# Charge and Greasy Contact at a Strand-Edged Site on a BLUF Domain

The site examined here poses a mixed chemical problem: a small hydrophobic patch of valine, proline and phenylalanine lies among charged side chains, most of them acidic, with lysines close by. A binder must cover the patch without stranding the charges. The target is a bacterial BLUF domain-containing protein; BLUF domains are flavin-binding sensors of blue light. All structures and binding effects below are computed predictions, and nothing here has been measured.

Target sequence: MTSDESVGDLVHYIYASAATEEFTPEELDELLSVARWNNEELGVTGMLLYEKGSFFQILEGRPEVVGPLYEKISADKRHSKLIKLIFEPIEARSFANWSMGRAAVSTKQLSEIEGLNDFFQSGRCFTELDDGRAKKLLQSFKEGRWRAAIGE

Starting binder, 87 residues: QSNEPIKLEFPVKRPDMEIEANGFLYPNGSVKALAEVKENGERKYYTMRFKYDGENLEPIEYDSDLPEDILELIIEKLLEAIKEALQ

Predicted complex (target, then binder):
């Protein structure tokens, strides 16, 4: 097969950002509600972590949807220090059940994640993640105990 | 004895064009790649699939609007990345 208009691959876009102001629980719920609505319309799935004024977000979907969605998000003035961590093909969605899932985890719980103990214990936020640590954080929520913490 | 995919990535910068490609070489020789092409202030996203036979990449599937010169460049750079990653 040399070319095919029907090729529909999946990608994930993983990024971190700093909130311009810390979110209250109510403000976070509102942000999630809007994100879930938009993602459902676009066929996007994913998850979000929020801790101490920073976000770690994963978007899954078709590249021609996810790429422009990230660019739209990056122009949003409600956050700063947007850090693109990973943008790559995937074989299947990891968070297919959620248009935007959220794991309500504390700094203490994040410090218990294998391979990330010292990172979160030192008080570093998601915008300070490197690719390797971002991959470990992603892997922690794909299955097992940490995945079970994801809800809507 | 690792069965993990090998990560492949390369940026290409030209005066009016930038290409960022990210992909994987899987243990069975399958290669899947995503290219973000920036040209004249526009961004376009292309997906591609190849088969690596140990020497060359055979195109299996790719977006019909992917320009041939970009496809050829991506194949060249992917082969370089694969050979470097394997030795």
């Amino acid at each position: 097969m040399t070319s095919d208009e029907s090729v529909g691959d999946l990608v994930h876009y993983i990024y971190a950002s700093a909130a311009t102001e810390e979110f209250t629980p109510e403000e976070l719920d509102e942000l999630l509600s809007v994100a879930r609505w938009n993602n459902e319309e676009l066929g996007v799935t994913g998850m979000l972590l929020y801790e101490k004024g920073s976000f770690f977000q994963i978007l899954e979907g078709r590249p021609e949807v996810v790429g422009p969605l990230y660019e739209k998000i990056s122009a949003d003035k409600r956050h700063s220090k947007l850090i693109k961590l990973i943008f790559e093909p995937i074989e299947a969605r990891s968070f297919a059940n959620w248009s935007m899932g959220r794991a309500a985890v504390s700094t203490k719980q994040l410090s218990e994640i294998e391979g990330l103990n010292d990172f979160f214990q030192s008080g570093r936020c998601f915008t300070e993640l490197d690719d390797g640590r971002a991959k470990k954080l992603l892997q922690s929520f794909k299955e097992g105990r940490w995945r079970a913490a994801i809800g809507e | 004895q690792s069965n993990e995919p090998i990560k492949l990535e390369f940026p290409v910068k030209r005066p009016d064009m930038e290409i960022e490609a990210n992909g994987f070489l899987y243990p069975n020789g399958s290669v899947k790649a995503l290219a973000e092409v920036k040209e004249n202030g526009e961004r376009k996203y292309y997906t591609m699939r190849f088969k690596y036979d140990g020497e060359n990449l055979e195109p299996i599937e790719y977006d019909s609007d992917l320009p041939e010169d970009i496809l050829e460049l991506i194949i060249e750079k992917l082969l370089e990345a694969i050979k470097e990653a394997l030795q």

In the starting model, the binder's Leu34 covers the target's Val11, Pro63, Phe87, Glu88 and Pro89, while its Tyr45 lies against Pro63, Gly67, Pro68 and Phe87. Around this core, binder Lys7 pairs with target Glu88, Glu20 and Glu36 with Lys84, Lys32 with Glu91, and Arg43 with Glu71. This design is the first template.

## 1. Step 1: L34E/P59I/Y62L

Leu34, on the binder's third strand, covers the target's hydrophobic patch. Pro59 and Tyr62 have no lasting contact with the target. The predicted effect of L34E/P59I/Y62L on binding, judged against the template, is a large reduction, and the template stands. The model gives no interface reliable enough to read. A likely factor is the negative charge of Glu34, which suits neither the patch nor nearby Glu88.

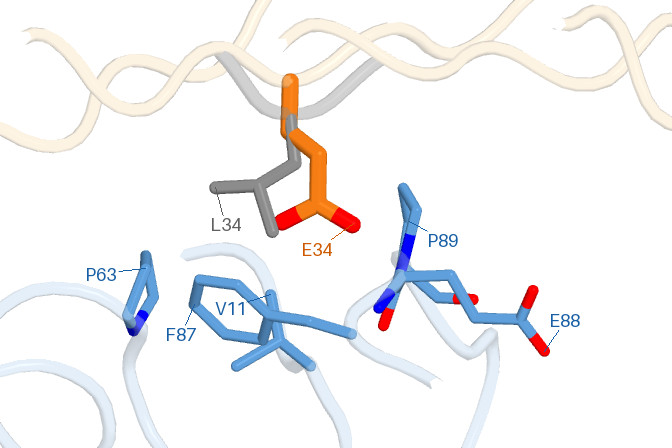
L34E, with the old side chain in gray, the new one in orange and target residues Val11, Pro63, Phe87, Glu88 and Pro89 in blue, laid onto the earlier design's pose. Only one of the repeated predictions is pictured each time, with dashes for its possible hydrogen bonds; the discussion ignores those that don't recur across predictions.

## 2. Step 2: L34V/E36R

Leu34 again starts on the patch. Glu36, on the same strand, pairs with target Lys84 but sits near Glu71, which shares its charge. Upon L34V/E36R, the complex with the target is predicted to form less readily, and the template is kept. No trustworthy contacts emerge. Arg36 can no longer pair with Lys84, which may contribute, but the two mutations are not separated here.

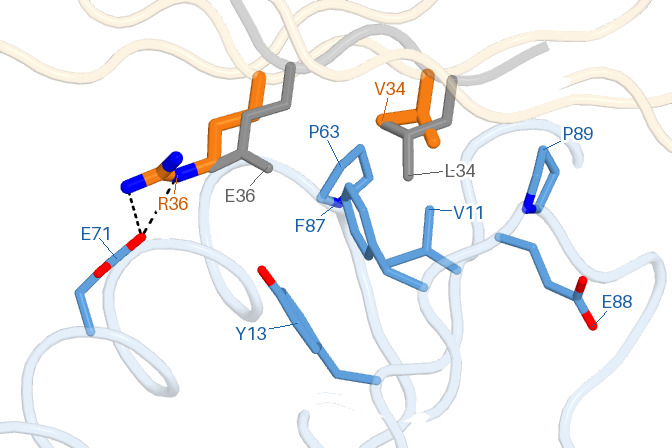
L34V and E36R, with target residues Val11, Tyr13, Pro63, Glu71, Phe87, Glu88 and Pro89.

## 3. Step 3: L34M/Y62F

Here Leu34, still on the patch, becomes methionine, and Tyr62, a loop residue without a lasting target contact, becomes phenylalanine. Probably, L34M/Y62F leaves the binder binding the target much less tightly, so the template is unchanged. The binding pose is too uncertain to interpret. Methionine is also hydrophobic, so polarity does not explain the result.

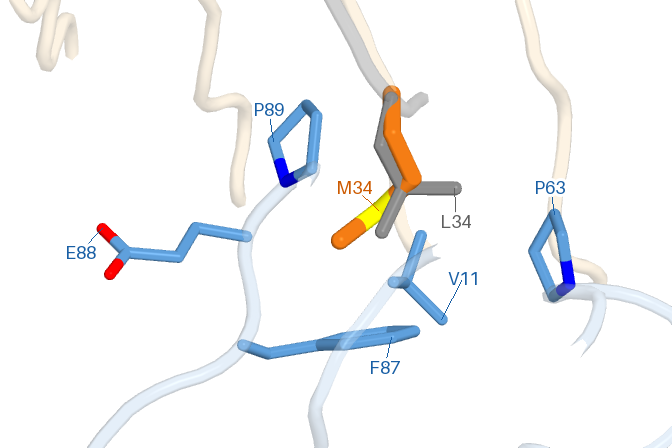
L34M, with target residues Val11, Pro63, Phe87, Glu88 and Pro89.

## 4. Step 4: K7S/I60V

Lys7, on the first strand, forms a salt bridge with target Glu88; Ile60 makes no stable contact. Predicted binding of the target after K7S/I60V deteriorates sharply, and the template stays. The interface cannot be read with confidence. Serine carries no charge to answer Glu88, a plausible reason for the loss.

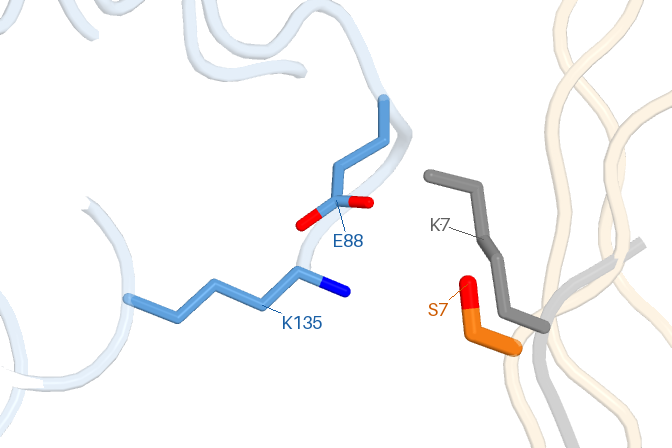
K7S, with target residues Glu88 and Lys135.

## 5. Step 5: F24L/L34Y

Phe24, on the second strand, rests against target Glu88, and Leu34 covers the patch. All told, the F24L/L34Y variant is predicted to bind the target far more weakly, and it is not carried forward. Again the model settles on no dependable arrangement. Tyrosine is bulkier and more polar than leucine, which may suit the patch poorly, though F24L could also contribute.

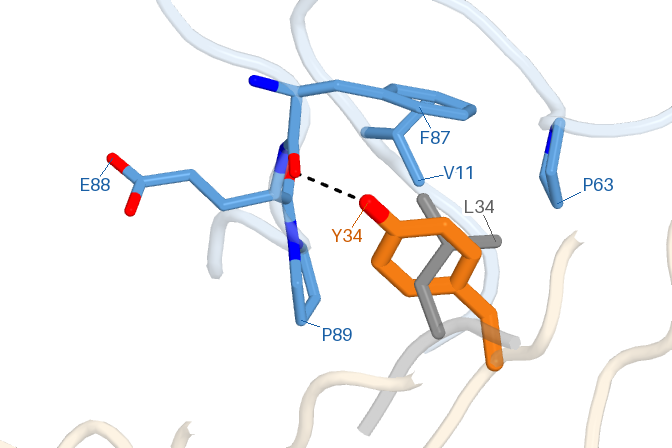
L34Y, with target residues Val11, Pro63, Phe87, Glu88 and Pro89.

## 6. Step 6: K32E/Y45E

Lys32 pairs with target Glu91, while Tyr45 lies against Pro63, Gly67, Pro68 and Phe87. The predicted effect of K32E/Y45E on binding, relative to the template, is a severe reduction, and the template remains. No contacts can be assigned reliably. Both mutations put negative charge where it fits badly: one faces an acid, the other a largely nonpolar surface.

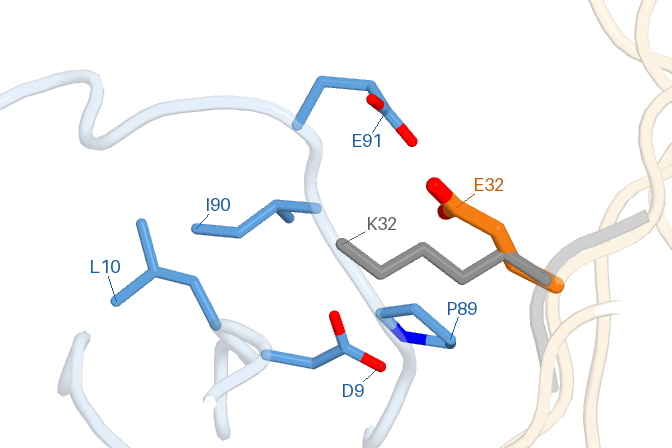
K32E, laid onto the earlier design's pose, with target residues Asp9, Leu10, Pro89, Ile90 and Glu91.

## 7. Step 7: L34V/D63K

Leu34 becomes valine, this time alongside a change at Asp63, a loop residue with no lasting target contact. Upon L34V/D63K, the complex is predicted to form more readily, and this variant becomes the template. Val34 keeps all five of leucine's target neighbors, and binder Asn22 now also touches Phe87. Valine evidently remains hydrophobic enough for the patch; replacing an acid with a base near an acidic surface may help too, but the contributions are not separated.

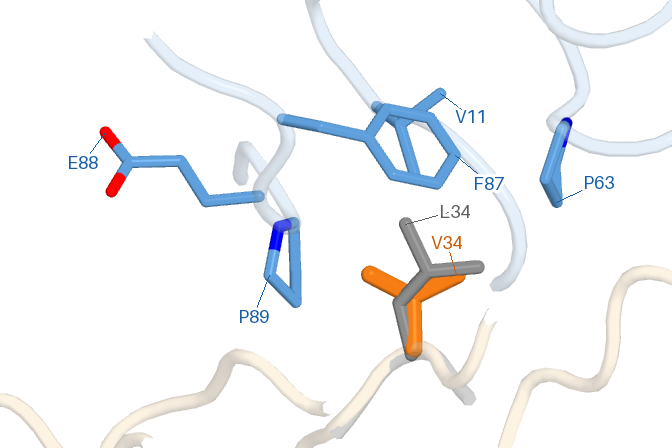
L34V, with target residues Val11, Pro63, Phe87, Glu88 and Pro89.

## 8. Step 8: K32R/Y45E

In the new template, Lys32 touches target Pro89, hydrogen-bonds to the backbone of Ile90 and pairs with Glu91. Tyr45 still covers Pro63, Gly67, Pro68 and Phe87. Probably, K32R/Y45E leaves the binder binding far less tightly, and the template holds. No clear interface is recovered. Since arginine preserves the positive charge at 32, the acidic replacement of Tyr45 is the likelier cause.

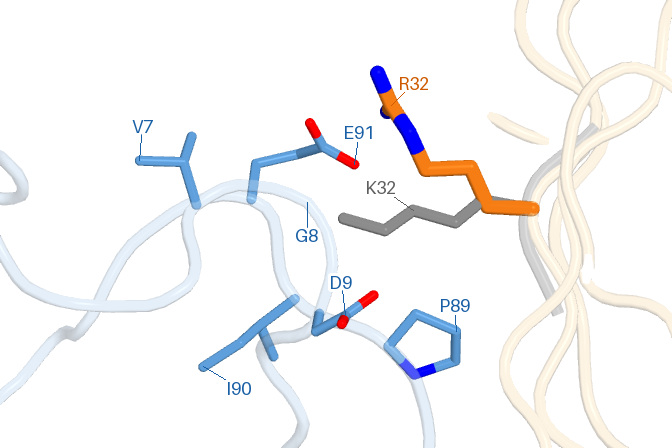
K32R, laid onto the earlier design's pose, with target residues Val7, Gly8, Asp9, Pro89, Ile90 and Glu91.

## 9. Step 9: G23N/E36Y

Gly23 only grazes target Pro89; Glu36 pairs with Lys84 and lies near Glu71. Predicted binding after G23N/E36Y deteriorates, and the template is retained. Neither new residue holds a stable contact, and the pose shifts: binder Lys7 trades Glu88 for Asp131, Glu4 pairs with Lys136, and Asn22 loses its contacts with Phe87 and Glu88. Tyrosine's lack of a charge to pair with Lys84 may matter.

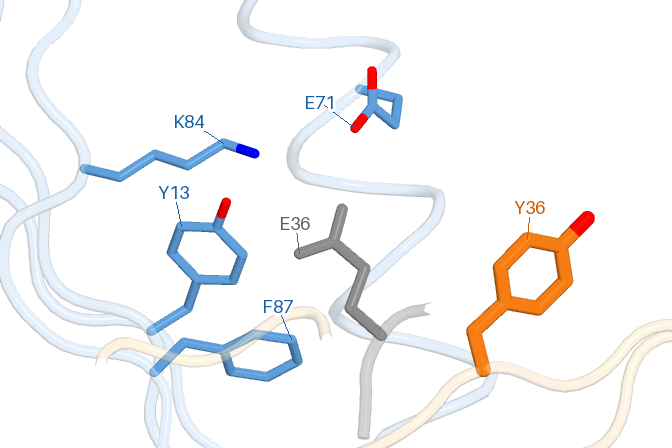
E36Y, with target residues Tyr13, Glu71, Lys84 and Phe87.

## 10. Step 10: T47M/S64K

Thr47, on the fourth strand, hydrogen-bonds to target Asp9 and touches Pro63. Ser64, in a loop, has no lasting contact. All told, the T47M/S64K variant is predicted to bind the target much more strongly and becomes the template. Met47 gives up the hydrogen bond but touches Asp9, Pro63 and Pro89, while Lys64 still lacks a stable partner. Methionine's larger, less polar side chain plausibly suits the two prolines.

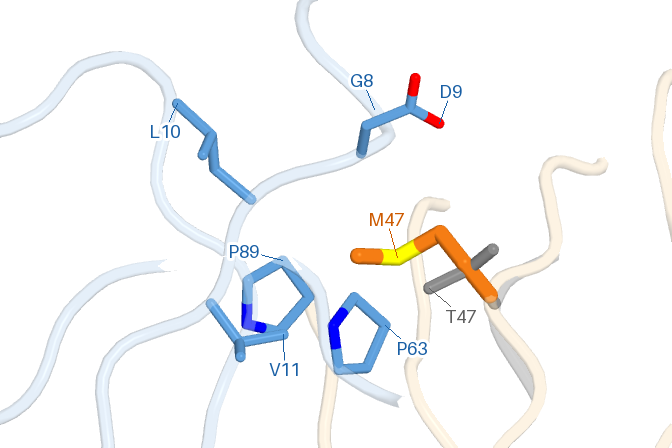
T47M, with target residues Gly8, Asp9, Leu10, Val11, Pro63 and Pro89.

## 11. Step 11: E20D/F24I/V34T

Glu20 pairs with target Lys84, Phe24 touches Glu88 and Pro89, and Val34 covers the patch. The predicted effect of E20D/F24I/V34T, judged against the template, is a large reduction, and the template stays. The resulting interface is too doubtful to describe. Threonine is more polar than valine, a possible factor, but three contact residues change at once.

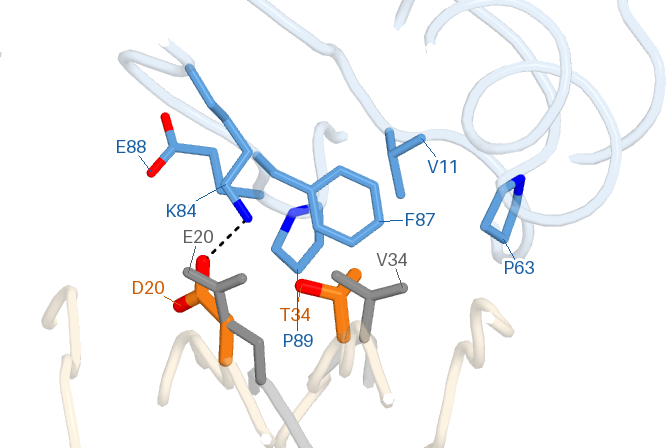
V34T and E20D, with target residues Val11, Pro63, Lys84, Phe87, Glu88 and Pro89.

## 12. Step 12: V34Y/M47N

Val34 and Met47 are neighbors on the patch, both touching target Pro63 and Pro89. Upon V34Y/M47N, the complex is predicted to form far less readily, and the template is unchanged. The model offers no firm pose. Both replacements add polarity against a mostly nonpolar surface, which is a reasonable explanation for the pair.

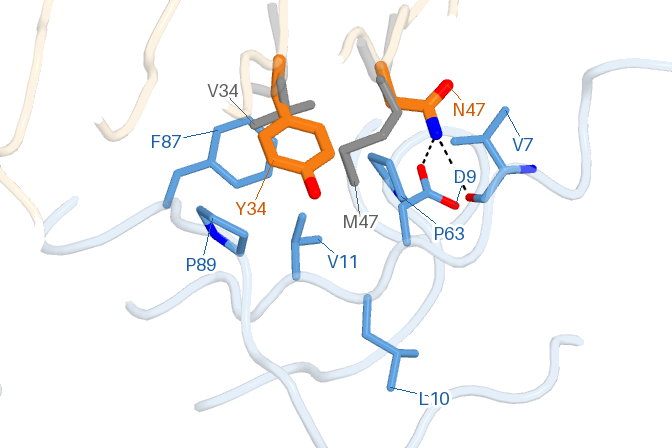
V34Y and M47N, with target residues Val7, Asp9, Leu10, Val11, Pro63, Phe87 and Pro89.

## 13. Step 13: K7P/E36R

Lys7 pairs with target Glu88, and Glu36 with Lys84 despite nearby Glu71. Probably, K7P/E36R leaves the binder binding much less tightly, so the template stands. Arg36 now pairs with Glu71, but Pro7 has no lasting contact. One new salt bridge apparently does not compensate for the loss of two others.

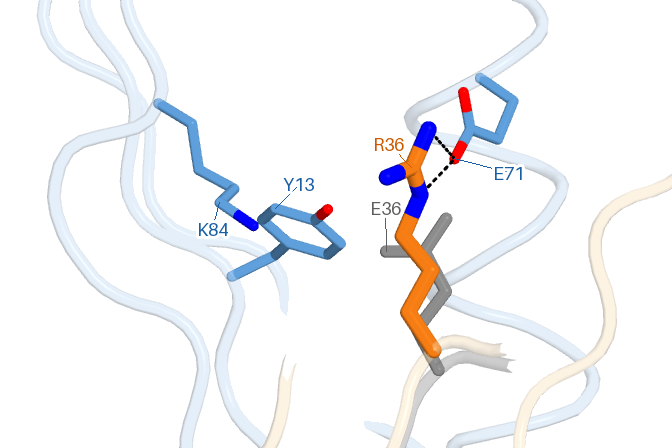
E36R, with target residues Tyr13, Glu71 and Lys84.

## 14. Step 14: E20F/Y26L

Glu20 forms a salt bridge with target Lys84, and Tyr26 hydrogen-bonds to Glu91. Predicted binding after E20F/Y26L deteriorates greatly, and the template is kept. Neither replacement finds a stable partner, and binder Arg43 now sits near Lys84, which has the same charge. Phenylalanine and leucine cannot replace the lost polar interactions.

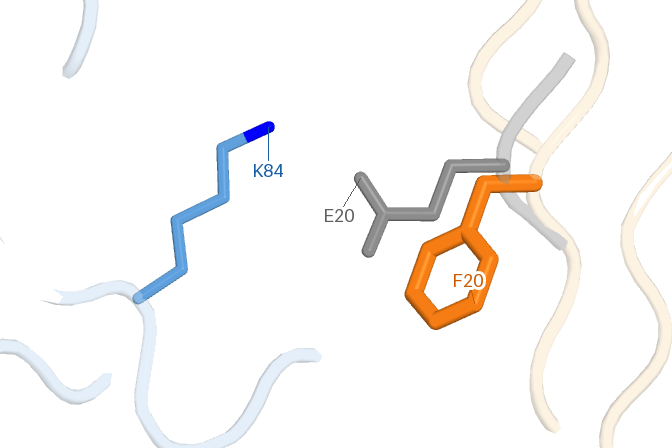
E20F, with target residue Lys84.

## 15. Step 15: E20W/K63W

Glu20 again pairs with target Lys84, while Lys63 pairs with Glu64. All told, the E20W/K63W variant is predicted to bind far more weakly, and the template remains. Trp20 does cover Lys84, Ile86 and Phe87, and Trp63 touches Pro63 and Glu64. Even so, both salt bridges are gone, suggesting that added aromatic surface does not make up for lost charge pairing.

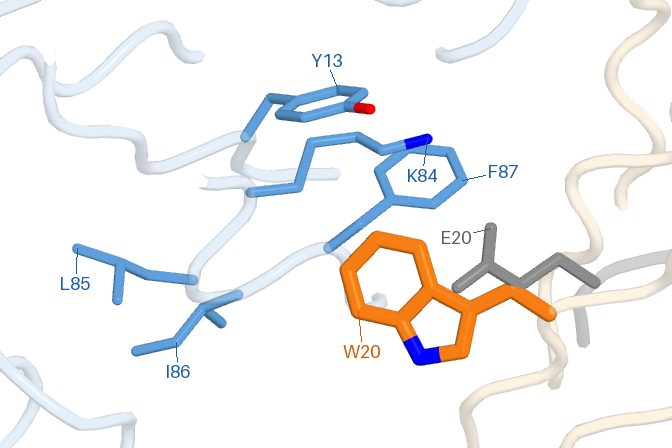
E20W, with target residues Tyr13, Lys84, Leu85, Ile86 and Phe87.

## 16. Step 16: P11I/K32G/E61S

Lys32 touches target Pro89 and pairs with Glu91; Pro11 and Glu61 have no lasting contacts. The predicted effect of P11I/K32G/E61S, relative to the template, is an improvement, and this variant becomes the template. The pose shifts. Gly32 hardly meets Pro89, but Lys7 exchanges its Glu88 salt bridge for hydrogen bonds to the backbone of Lys84 and Leu85, and Pro5 reaches Lys135. These contacts may offset the lost charge pairs; which mutation matters most is unresolved.

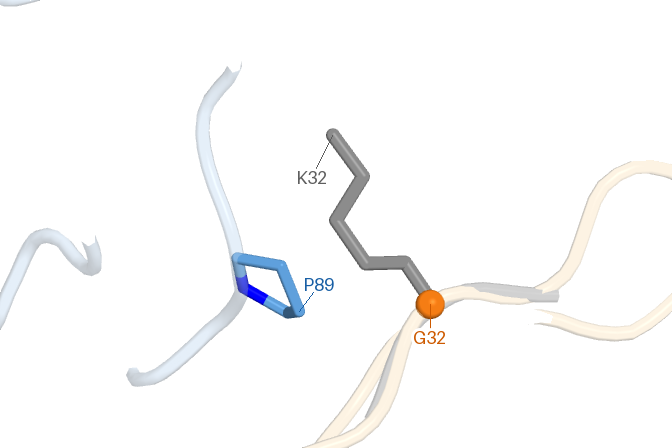
K32G, with the old binder laid onto the new pose and target residue Pro89.

## 17. Step 17: E36K/I60L

In the shifted pose, Glu36 has only the like-charged Glu71 nearby, and Ile60 scarcely reaches target Met1. Upon E36K/I60L, the complex is predicted to form about as readily, and the template is retained. Lys36 pairs with Glu71, and Tyr45 gains a hydrogen bond to the same residue, but Lys7 loses its bond to the Lys84 backbone and Met47 leaves Pro63. These gains and losses may roughly cancel.

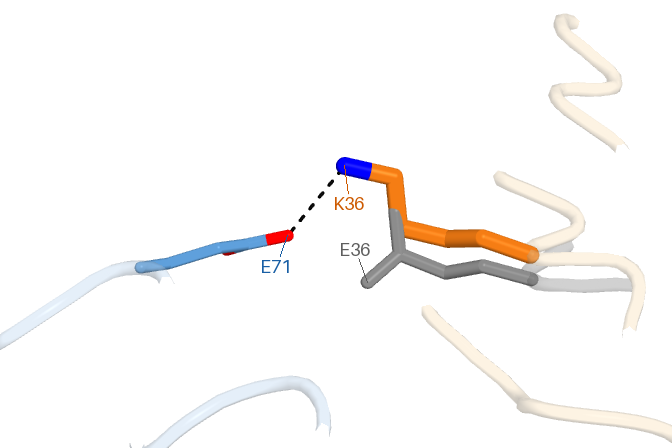
E36K, with target residue Glu71.

## Final design

The best design overall is the Step 16 variant, predicted to bind far more strongly than the starting binder.

Final binder: QSNEPIKLEFIVKRPDMEIEANGFLYPNGSVGAVAEVKENGERKYYMMRFKYDGENLEPISYKKDLPEDILELIIEKLLEAIKEALQ

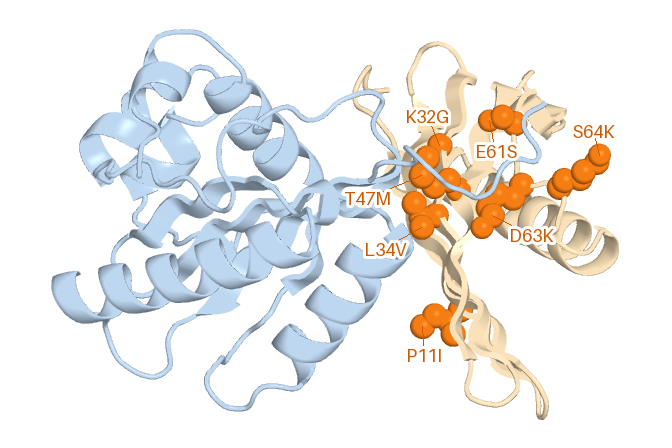
The whole final complex, with the target in pale blue, the binder in pale orange and the side chains that differ from the start as orange spheres.

## What this target wants from a binder

The predictions favor a compact nonpolar core at binder positions 34, 45 and 47. Position 34 faces Phe87, Glu88 and Pro89, and valine serves there in the final design; glutamate, methionine, tyrosine and threonine all appear in weaker variants, though always with other mutations. Tyrosine at 45 covers Pro63, Pro68 and Phe87, and glutamate is best avoided. Methionine at 47 suits the prolines, whereas asparagine appears only in a much weaker pair.

Around that core, charge needs matching. Glutamate at 20 answers Lys84, and aspartate, phenylalanine and tryptophan all accompany large predicted losses. Lysine at 7 is favored over serine or proline, and can serve through Glu88 or the strand's backbone. Position 36 depends on the pose: a positive charge can pair with Glu71, but it accompanies losses while Glu36 still pairs with Lys84. Lysine at 32 is dispensable in the final combination, where Arg49 pairs with Glu91. Phe24 and Tyr26 also touch the target and are best kept, although their replacements were never tested alone.